# Tuning a nanobody against a cation efflux protein domain

The target is a cation efflux protein cytoplasmic domain-containing protein from the PVC group of bacteria, and the sequence used may be just one domain. The site combines a largely hydrophobic helical surface with a nearby strand and loops.

Target sequence: MKPIDFVGAWQFTLKHFLQSFLEVAFPVIAAVIDWKVPPVSLDKELQEILPDAQPDPERFDKLIRFRLISGLDACLWIHFEFSNQPDPDLEDRLNDRCQRFFDRFGVGVTHVTVLAGEK

Starting nanobody: QVQLVESGGGSVQAGGSLRLSCAASGYTSSILLTAWFRQAPGKGDERVAVILKRSGSTNYADSVKGRFTISQDNAKNTVYLQMNSLKPEDTALYYCASLSRLSPNLFRLNWGQGTQVTVSS

Computed backbone of the complex, before any changes:
Amino acid sequence: MKPIDFVGAWQFTLKHFLQSFLEVAFPVIAAVIDWKVPPVSLDKELQEILPDAQPDPERFDKLIRFRLISGLDACLWIHFEFSNQPDPDLEDRLNDRCQRFFDRFGVGVTHVTVLAGEK
Amino acid sequence: QVQLVESGGGSVQAGGSLRLSCAASGYTSSILLTAWFRQAPGKGDERVAVILKRSGSTNYADSVKGRFTISQDNAKNTVYLQMNSLKPEDTALYYCASLSRLSPNLFRLNWGQGTQVTVSS
Repeated sequence: MKPIDFVGAWQFTLKHFLQSFLEVAFPVIAAVIDWKVPPVSLDKELQEILPDAQPDPERFDKLIRFRLISGLDACLWIHFEFSNQPDPDLEDRLNDRCQRFFDRFGVGVTHVTVLAGEK
Repeated sequence: QVQLVESGGGSVQAGGSLRLSCAASGYTSSILLTAWFRQAPGKGDERVAVILKRSGSTNYADSVKGRFTISQDNAKNTVYLQMNSLKPEDTALYYCASLSRLSPNLFRLNWGQGTQVTVSS
């Protein structure tokens, strides 16, 4: 049985463990984030970059803005995909999306991908 | 690739205890964290507990704090969920899931088939 809510459950977990996840996965980045400033989910801004996104229950994107110790902001684009293999074009598509975000909002974006496939 | 197998489920009366196990095999060195989730009838998935592999840091859903404990034995590639003071509302299919790093910006979620826990009044 495919757990339809599985990606949502991991998104919920990442939302509540974001600092610990970044400290394990990206320790250099985590060390420069000002964790006293709550991270902000940029759902409206994400919708502006992907205005014609087709409904796809097996793909989900989350864009989060962090305040850095420097006073600048930085963003993390988390792409969830219910697939066992990354699409060969996925990196280029994510780079294009991050470039469009930077062009519109002036804030640098790092992307990560989380795959979840049927077993 | 990582495979996860849960065990330790069963039936117990309210107030009782169970210990669930999540045994990992395959490329287990890639695992960054393991979490326990549960599916109750008519409800979506709920994250119950999570443990970070390297630091051992944990976090729990408010509904289980003080009653459940997640732990790990990295020599056995196994994560445990000790469930005490069980209540009927804890009845669910429990499954573990892990997050693995495949490359610097690429991760994979793995999950098992689950083990049933039933708590009677």

All structures and effects on binding here are computational predictions, not measurements. Numbering runs sequentially along each chain rather than following an antibody scheme. Each mutant carries substitutions in the binder and is compared with the parent, the best design so far.

## Mutant 1

Leu32Gly boosts predicted affinity, and this mutant becomes the parent. In CDR1, leucine rests against target Val24, which glycine only grazes. The binder shifts, bringing its Leu33 against target Ser20 and Val24, and its Ala35 against target Phe17. Removing bulk may let the loop settle better.

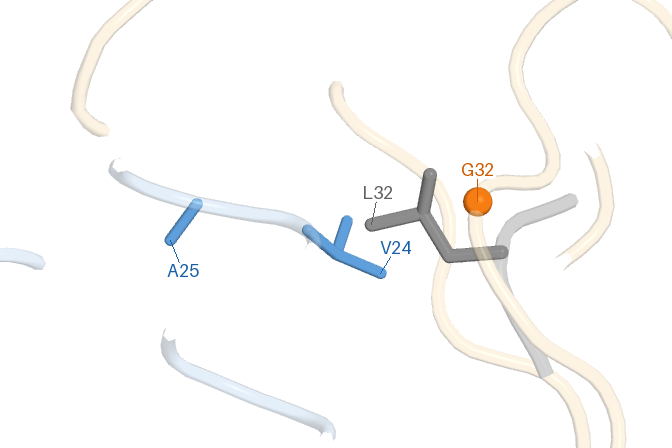
Leu32Gly near target Val24 and Ala25, with the old side chain gray, the new residue orange and the target blue. Only one of the repeated predictions is pictured each time, with dashes for its possible hydrogen bonds; the discussion ignores those that don't recur across predictions.

## Mutant 2

Following Leu52Ile + Leu99Ile + Phe107Lys + Arg108Pro, the binder is expected to bind far less tightly. It cannot be placed reliably. In the parent's CDR3, Phe107 lies among hydrophobic side chains and pairs its backbone with target Thr113 and Leu115. A charge here and a proline next door plausibly disrupt that arrangement.

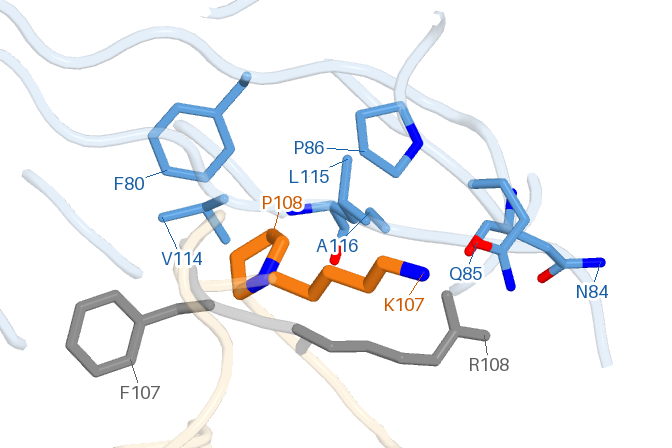
Phe107Lys + Arg108Pro overlaid on the parent's pose, near target Asn84, Val114 and Leu115.

## Mutant 3

If we introduce Ser29Gly + Gly32Val + Asn105Gly + Arg108Tyr, the prediction is looser binding. Binder position 29 has no steady contact either way. Val32 restores bulk against target Val24, and Gly105 loses asparagine's hydrogen bond to the target His111 backbone. These changes may outweigh tyrosine's added contacts with target Leu115, Ala116 and Gly117.

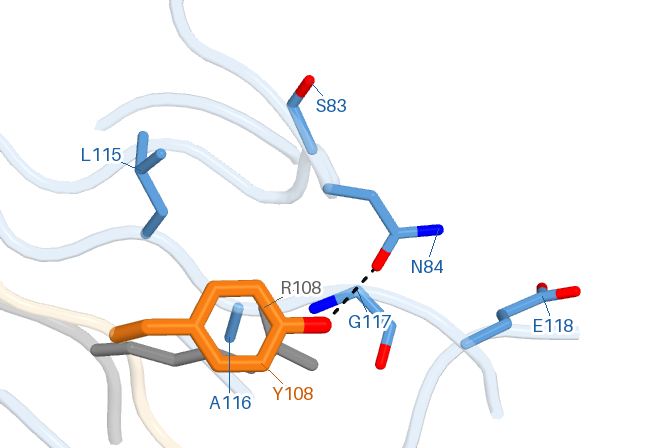
Arg108Tyr beside target Asn84, Leu115, Ala116 and Gly117.

## Mutant 4

Leu33Phe + Leu99Phe renders the binder less potent in the model. Binder residue 33 leaves target Ser20 and Val24 for Phe17 and Phe21, while residue 99 keeps target Phe21 and adds Val114. Both new rings meet the same target side chain, so crowding is a possible cause.

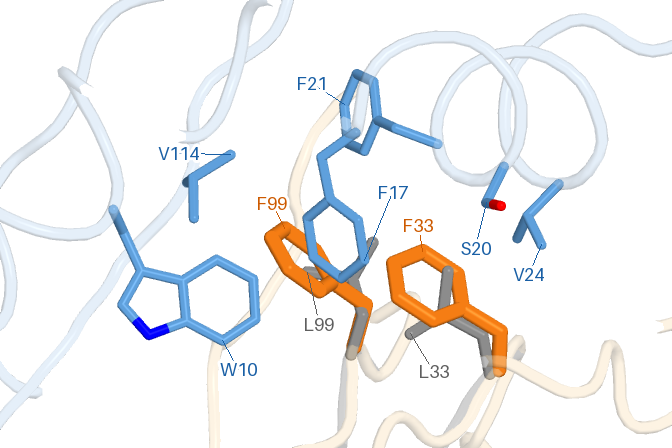
Leu33Phe + Leu99Phe among target Phe17, Phe21, Val24 and Val114.

## Mutant 5

Gly32Ser + Phe107Tyr + Arg108Gln + Leu109Val is predicted to bind much more loosely than the parent. The backbone pairing and the hydrogen bond to target Asn84 survive, and Val109 meets target Ala116. However, Ser32 presses on target Val24, the pose shifts, and Tyr107 loses target Phe21. Its hydroxyl may suit these nonpolar surroundings poorly.

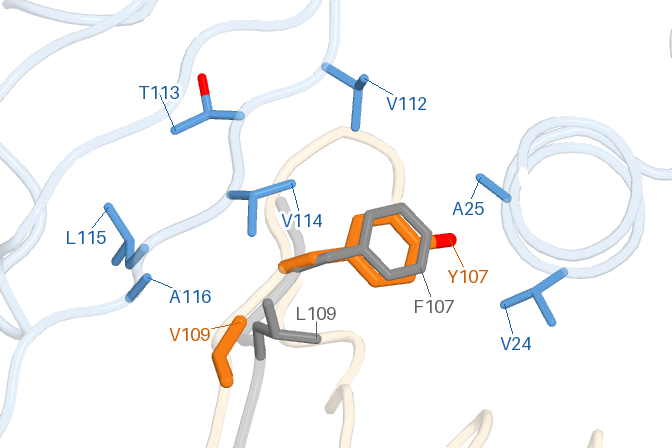
Phe107Tyr + Leu109Val near target Ala25, Val112, Val114 and Ala116.

## Mutant 6

Arg108Tyr alone leaves predicted affinity about the same, so the parent stays. Tyrosine retains a hydrogen bond to target Asn84, lies against Leu115 and Ala116, and bonds to the Gly117 backbone. Framework contacts with target Ala9 and Phe12 disappear, perhaps offsetting the gains.

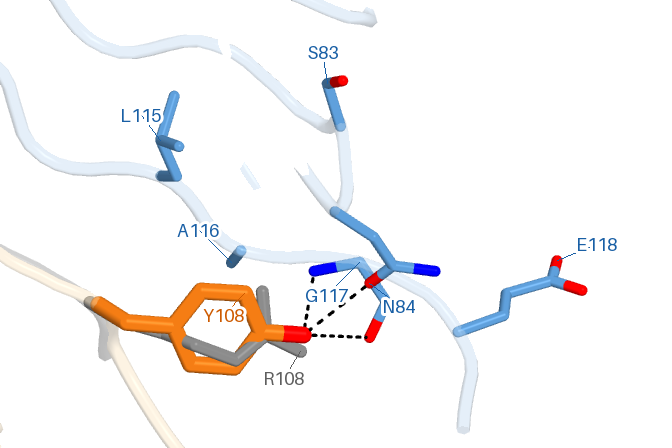
Arg108Tyr with target Asn84 and Leu115 through Glu118.

## Mutant 7

Following Val50Asn + Ser57Arg, the binder is expected to bind more tightly, and both substitutions carry forward. In CDR2, position 50 trades contact with target Phe17 for a hydrogen bond to Ser20. Position 57, previously without a steady partner, forms a salt bridge with target Glu23. Either or both polar pairings could explain the gain.

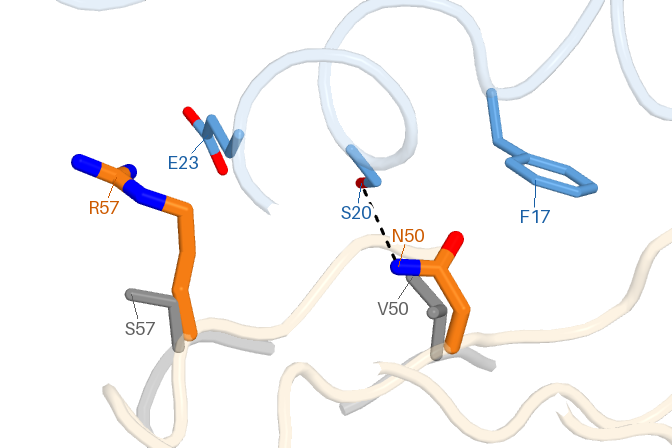
Val50Asn + Ser57Arg beside target Phe17, Ser20 and Glu23.

## Mutant 8

Introducing Leu52Thr + Leu106Thr + Arg108Leu + Leu109Asp gives far looser predicted binding. No dependable pose emerges. The parent's Leu52, Leu106 and Leu109 touch target Val24, Leu115 and Ala116, respectively, so polar replacements probably sacrifice hydrophobic contact. Leucine at 108 also cannot reproduce arginine's hydrogen bond to the target Asn84 backbone.

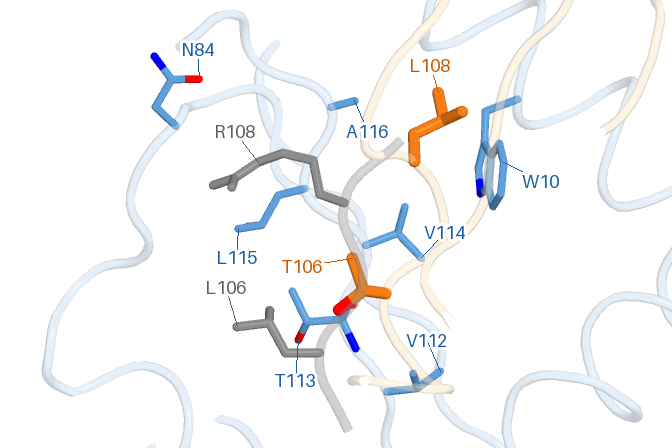
Arg108Leu + Leu106Thr overlaid on the parent's pose, near target Asn84, Thr113 and Leu115.

## Mutant 9

Phe107Leu + Arg108Tyr makes the modelled binder less potent. Leu107 keeps the backbone pairing but exchanges target Val24 for Phe21 and Val114. Tyr108 touches target Leu115 without bonding to Asn84. Since tyrosine alone is neutral in an earlier parent, losing the phenylalanine ring is the likelier cause.

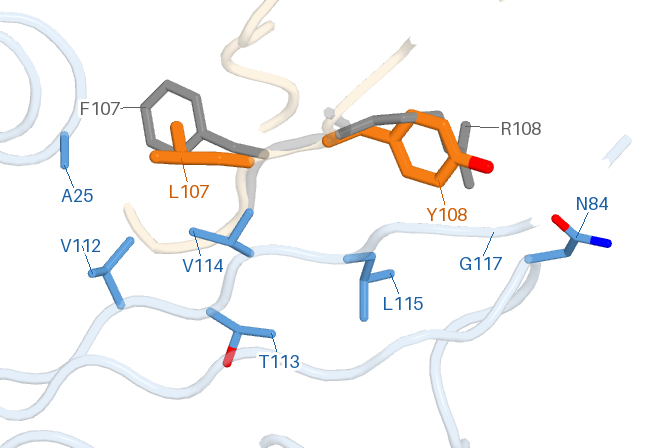
Phe107Leu + Arg108Tyr near target Ala25, Asn84, Val112 and Leu115.

## Mutant 10

Leu52Tyr is predicted to bind more loosely than the parent. Tyrosine keeps leucine's contacts with target Ser20, Glu23 and Val24, and even adds hydrogen bonds to Ser20 and Glu23. Binder Phe107 loses touch with target Val24, but the contacts do not clearly explain the decline.

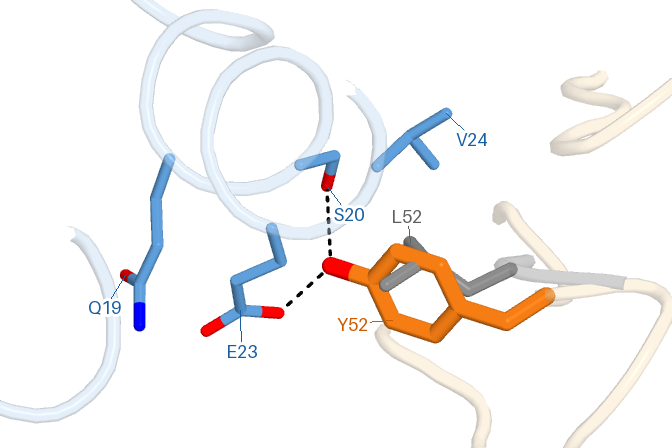
Leu52Tyr beside target Ser20, Glu23 and Val24.

## Mutant 11

Leu52Arg + Arg54Leu + Leu99Gly + Asn105Asp severely compromises predicted affinity. The complex is too uncertain to read. In the parent, Leu52 touches target Val24, Leu99 meets target Trp10 and Phe21, and Asn105 bonds to the target His111 backbone. New charges and a missing side chain could undermine these interactions.

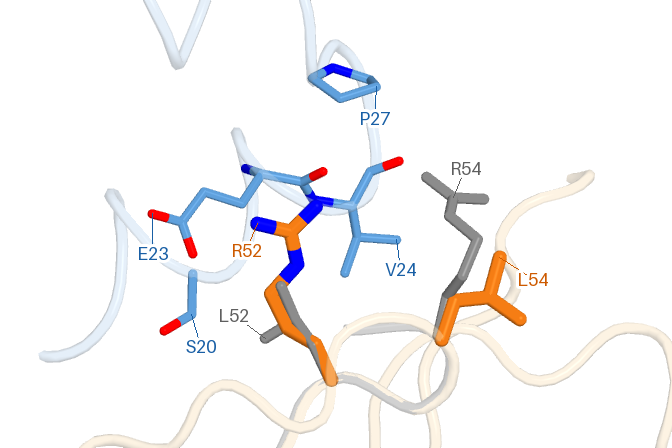
Leu52Arg + Arg54Leu overlaid on the parent's pose, near target Ser20, Glu23 and Val24.

## Mutant 12

Following Leu33Gly + Leu99Tyr + Phe107Gly + Leu109Val, the binder is expected to bind far less tightly. Gly107 still pairs with the target strand but loses target Val24, Ala25 and Val112, while Gly33 loses target Phe17. Tyr99 moves onto target Val24, Ala25 and Val114, and Val109 reaches target Trp10, apparently without making up the loss.

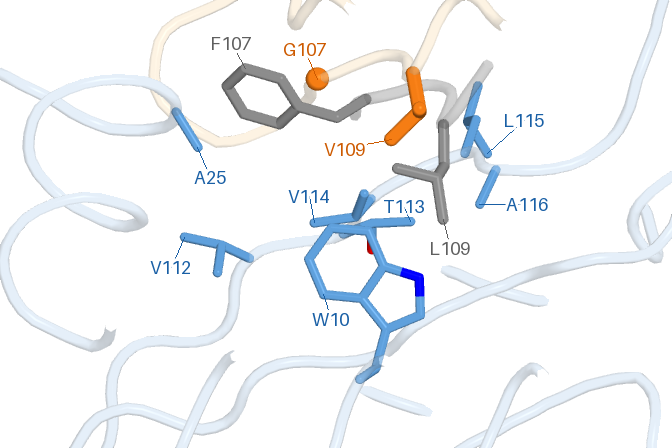
Phe107Gly + Leu109Val near target Trp10, Ala25, Val112 and Ala116.

## Mutant 13

If we introduce Leu33Gly + Asn50Leu + Arg54Leu + Arg101Lys, we see looser computed binding. Leu50 swaps the hydrogen bond to target Ser20 for contact with Phe17, and Lys101 drops arginine's bonds to the target Val24 and Ala25 backbone. Gly33 only brushes target Val24. Any of these losses could contribute.

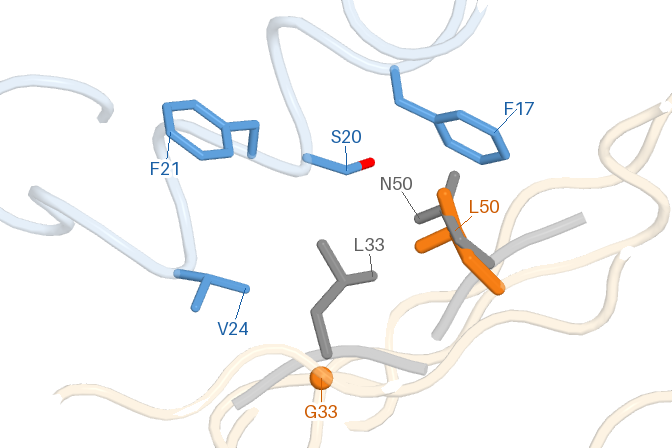
Leu33Gly + Asn50Leu beside target Phe17, Ser20 and Val24.

## Mutant 14

Asn50Ala + Arg54Trp renders the binder less potent, by prediction. Ala50 touches target Phe17 but loses the hydrogen bond to Ser20, and binder Leu33 slips off target Val24. Binder position 54 has no lasting contact before or after, which points toward the loss of asparagine.

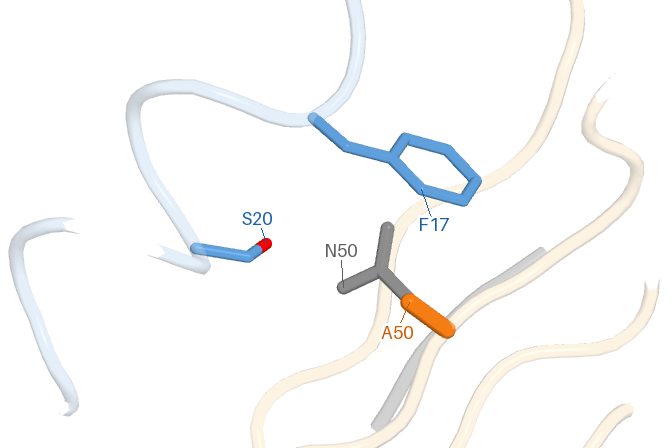
Asn50Ala beside target Phe17 and Ser20.

## Mutant 15

Gly32Ser + Leu33Ile + Asn59Asp + Phe107Ile is predicted to bind much more loosely than the parent. Ser32 adds bulk at target Val24, Ile33 loses target Phe17, and Asp59 gives up a hydrogen bond to target Ser20. Ile107 holds the backbone pairing but loses target Val24. The damage may be cumulative.

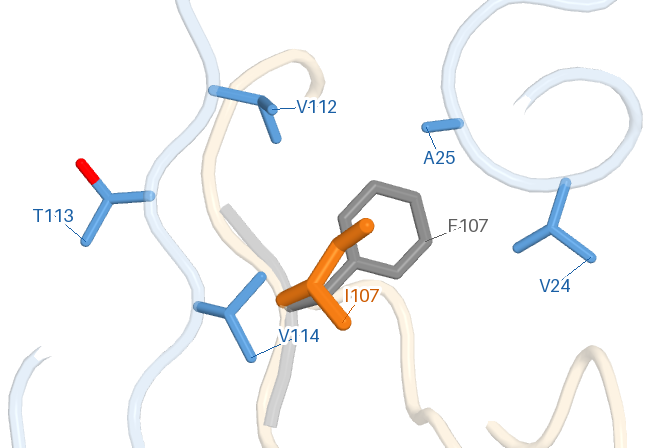
Phe107Ile near target Val24, Ala25, Val112 and Val114.

## Mutant 16

Asn59Val + Ala97Asp + Arg108Tyr + Leu109Val boosts predicted affinity, and the whole set is kept. Val59 trades a hydrogen bond to target Ser20 for hydrophobic contact with Phe17, while Val109 moves from target Ala116 to Phe6 and Trp10. Tyr108 bonds to target Asn84 and the Gly117 backbone and covers Leu115 and Ala116. Asp97 only grazes target Trp10. Better hydrophobic coverage may explain the gain, though no single substitution can take the credit.

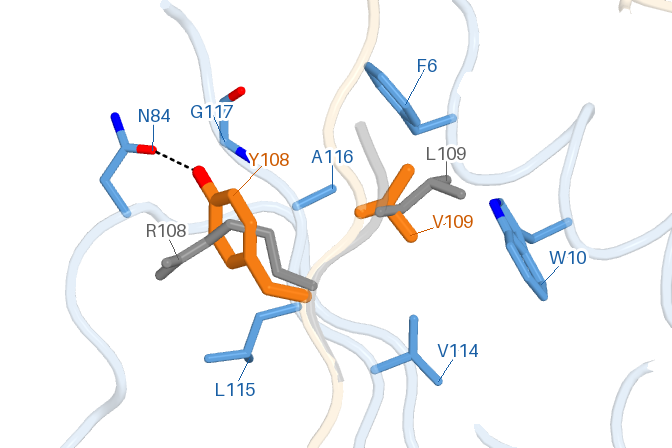
Arg108Tyr + Leu109Val among target Phe6, Trp10, Asn84 and Leu115.

## What this target wants

Mutant 16 is the best design, with a confidently modelled interface and far better predicted binding than the start. It carries Leu32Gly + Val50Asn + Ser57Arg + Asn59Val + Ala97Asp + Arg108Tyr + Leu109Val.

Final sequence: QVQLVESGGGSVQAGGSLRLSCAASGYTSSIGLTAWFRQAPGKGDERVANILKRSGRTVYADSVKGRFTISQDNAKNTVYLQMNSLKPEDTALYYCDSLSRLSPNLFYVNWGQGTQVTVSS

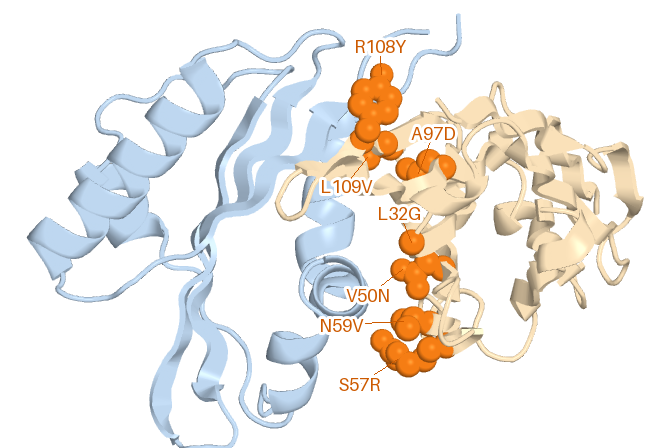
The final complex, with the target pale blue, the binder pale orange and side chains changed from the start as orange spheres.

The predictions favor a CDR3 whose backbone at 105, 107 and 109 pairs with target Thr113 and Leu115. That pairing survives in several weaker mutants, so side chains appear to matter too. Binder Phe107 fits against target Val24, Ala25, Val112 and Val114, and every mutant replacing it fares worse, though none changes it alone. The favored design also keeps Leu99 against target Trp10 and Phe21, with Arg101 and Asn105 bonding to the target backbone. Binder Tyr108 and Val109 succeed only as part of a set.

Along the target's helical surface, the predictions favor a binder with glycine at 32, leucines at 33 and 52, and a small hydrophobic residue at 59 within that same set. They also favor polar partners: Asn50 for target Ser20 and Arg57 for target Glu23.

They argue against putting aromatic rings at binder positions 33, 52 and 99, or replacing the hydrophobic contact residues with glycine or charged side chains. Most of that evidence comes from combined substitutions, but the lone tyrosine swaps at 52 and 108 show that extra hydrogen bonds need not improve predicted binding.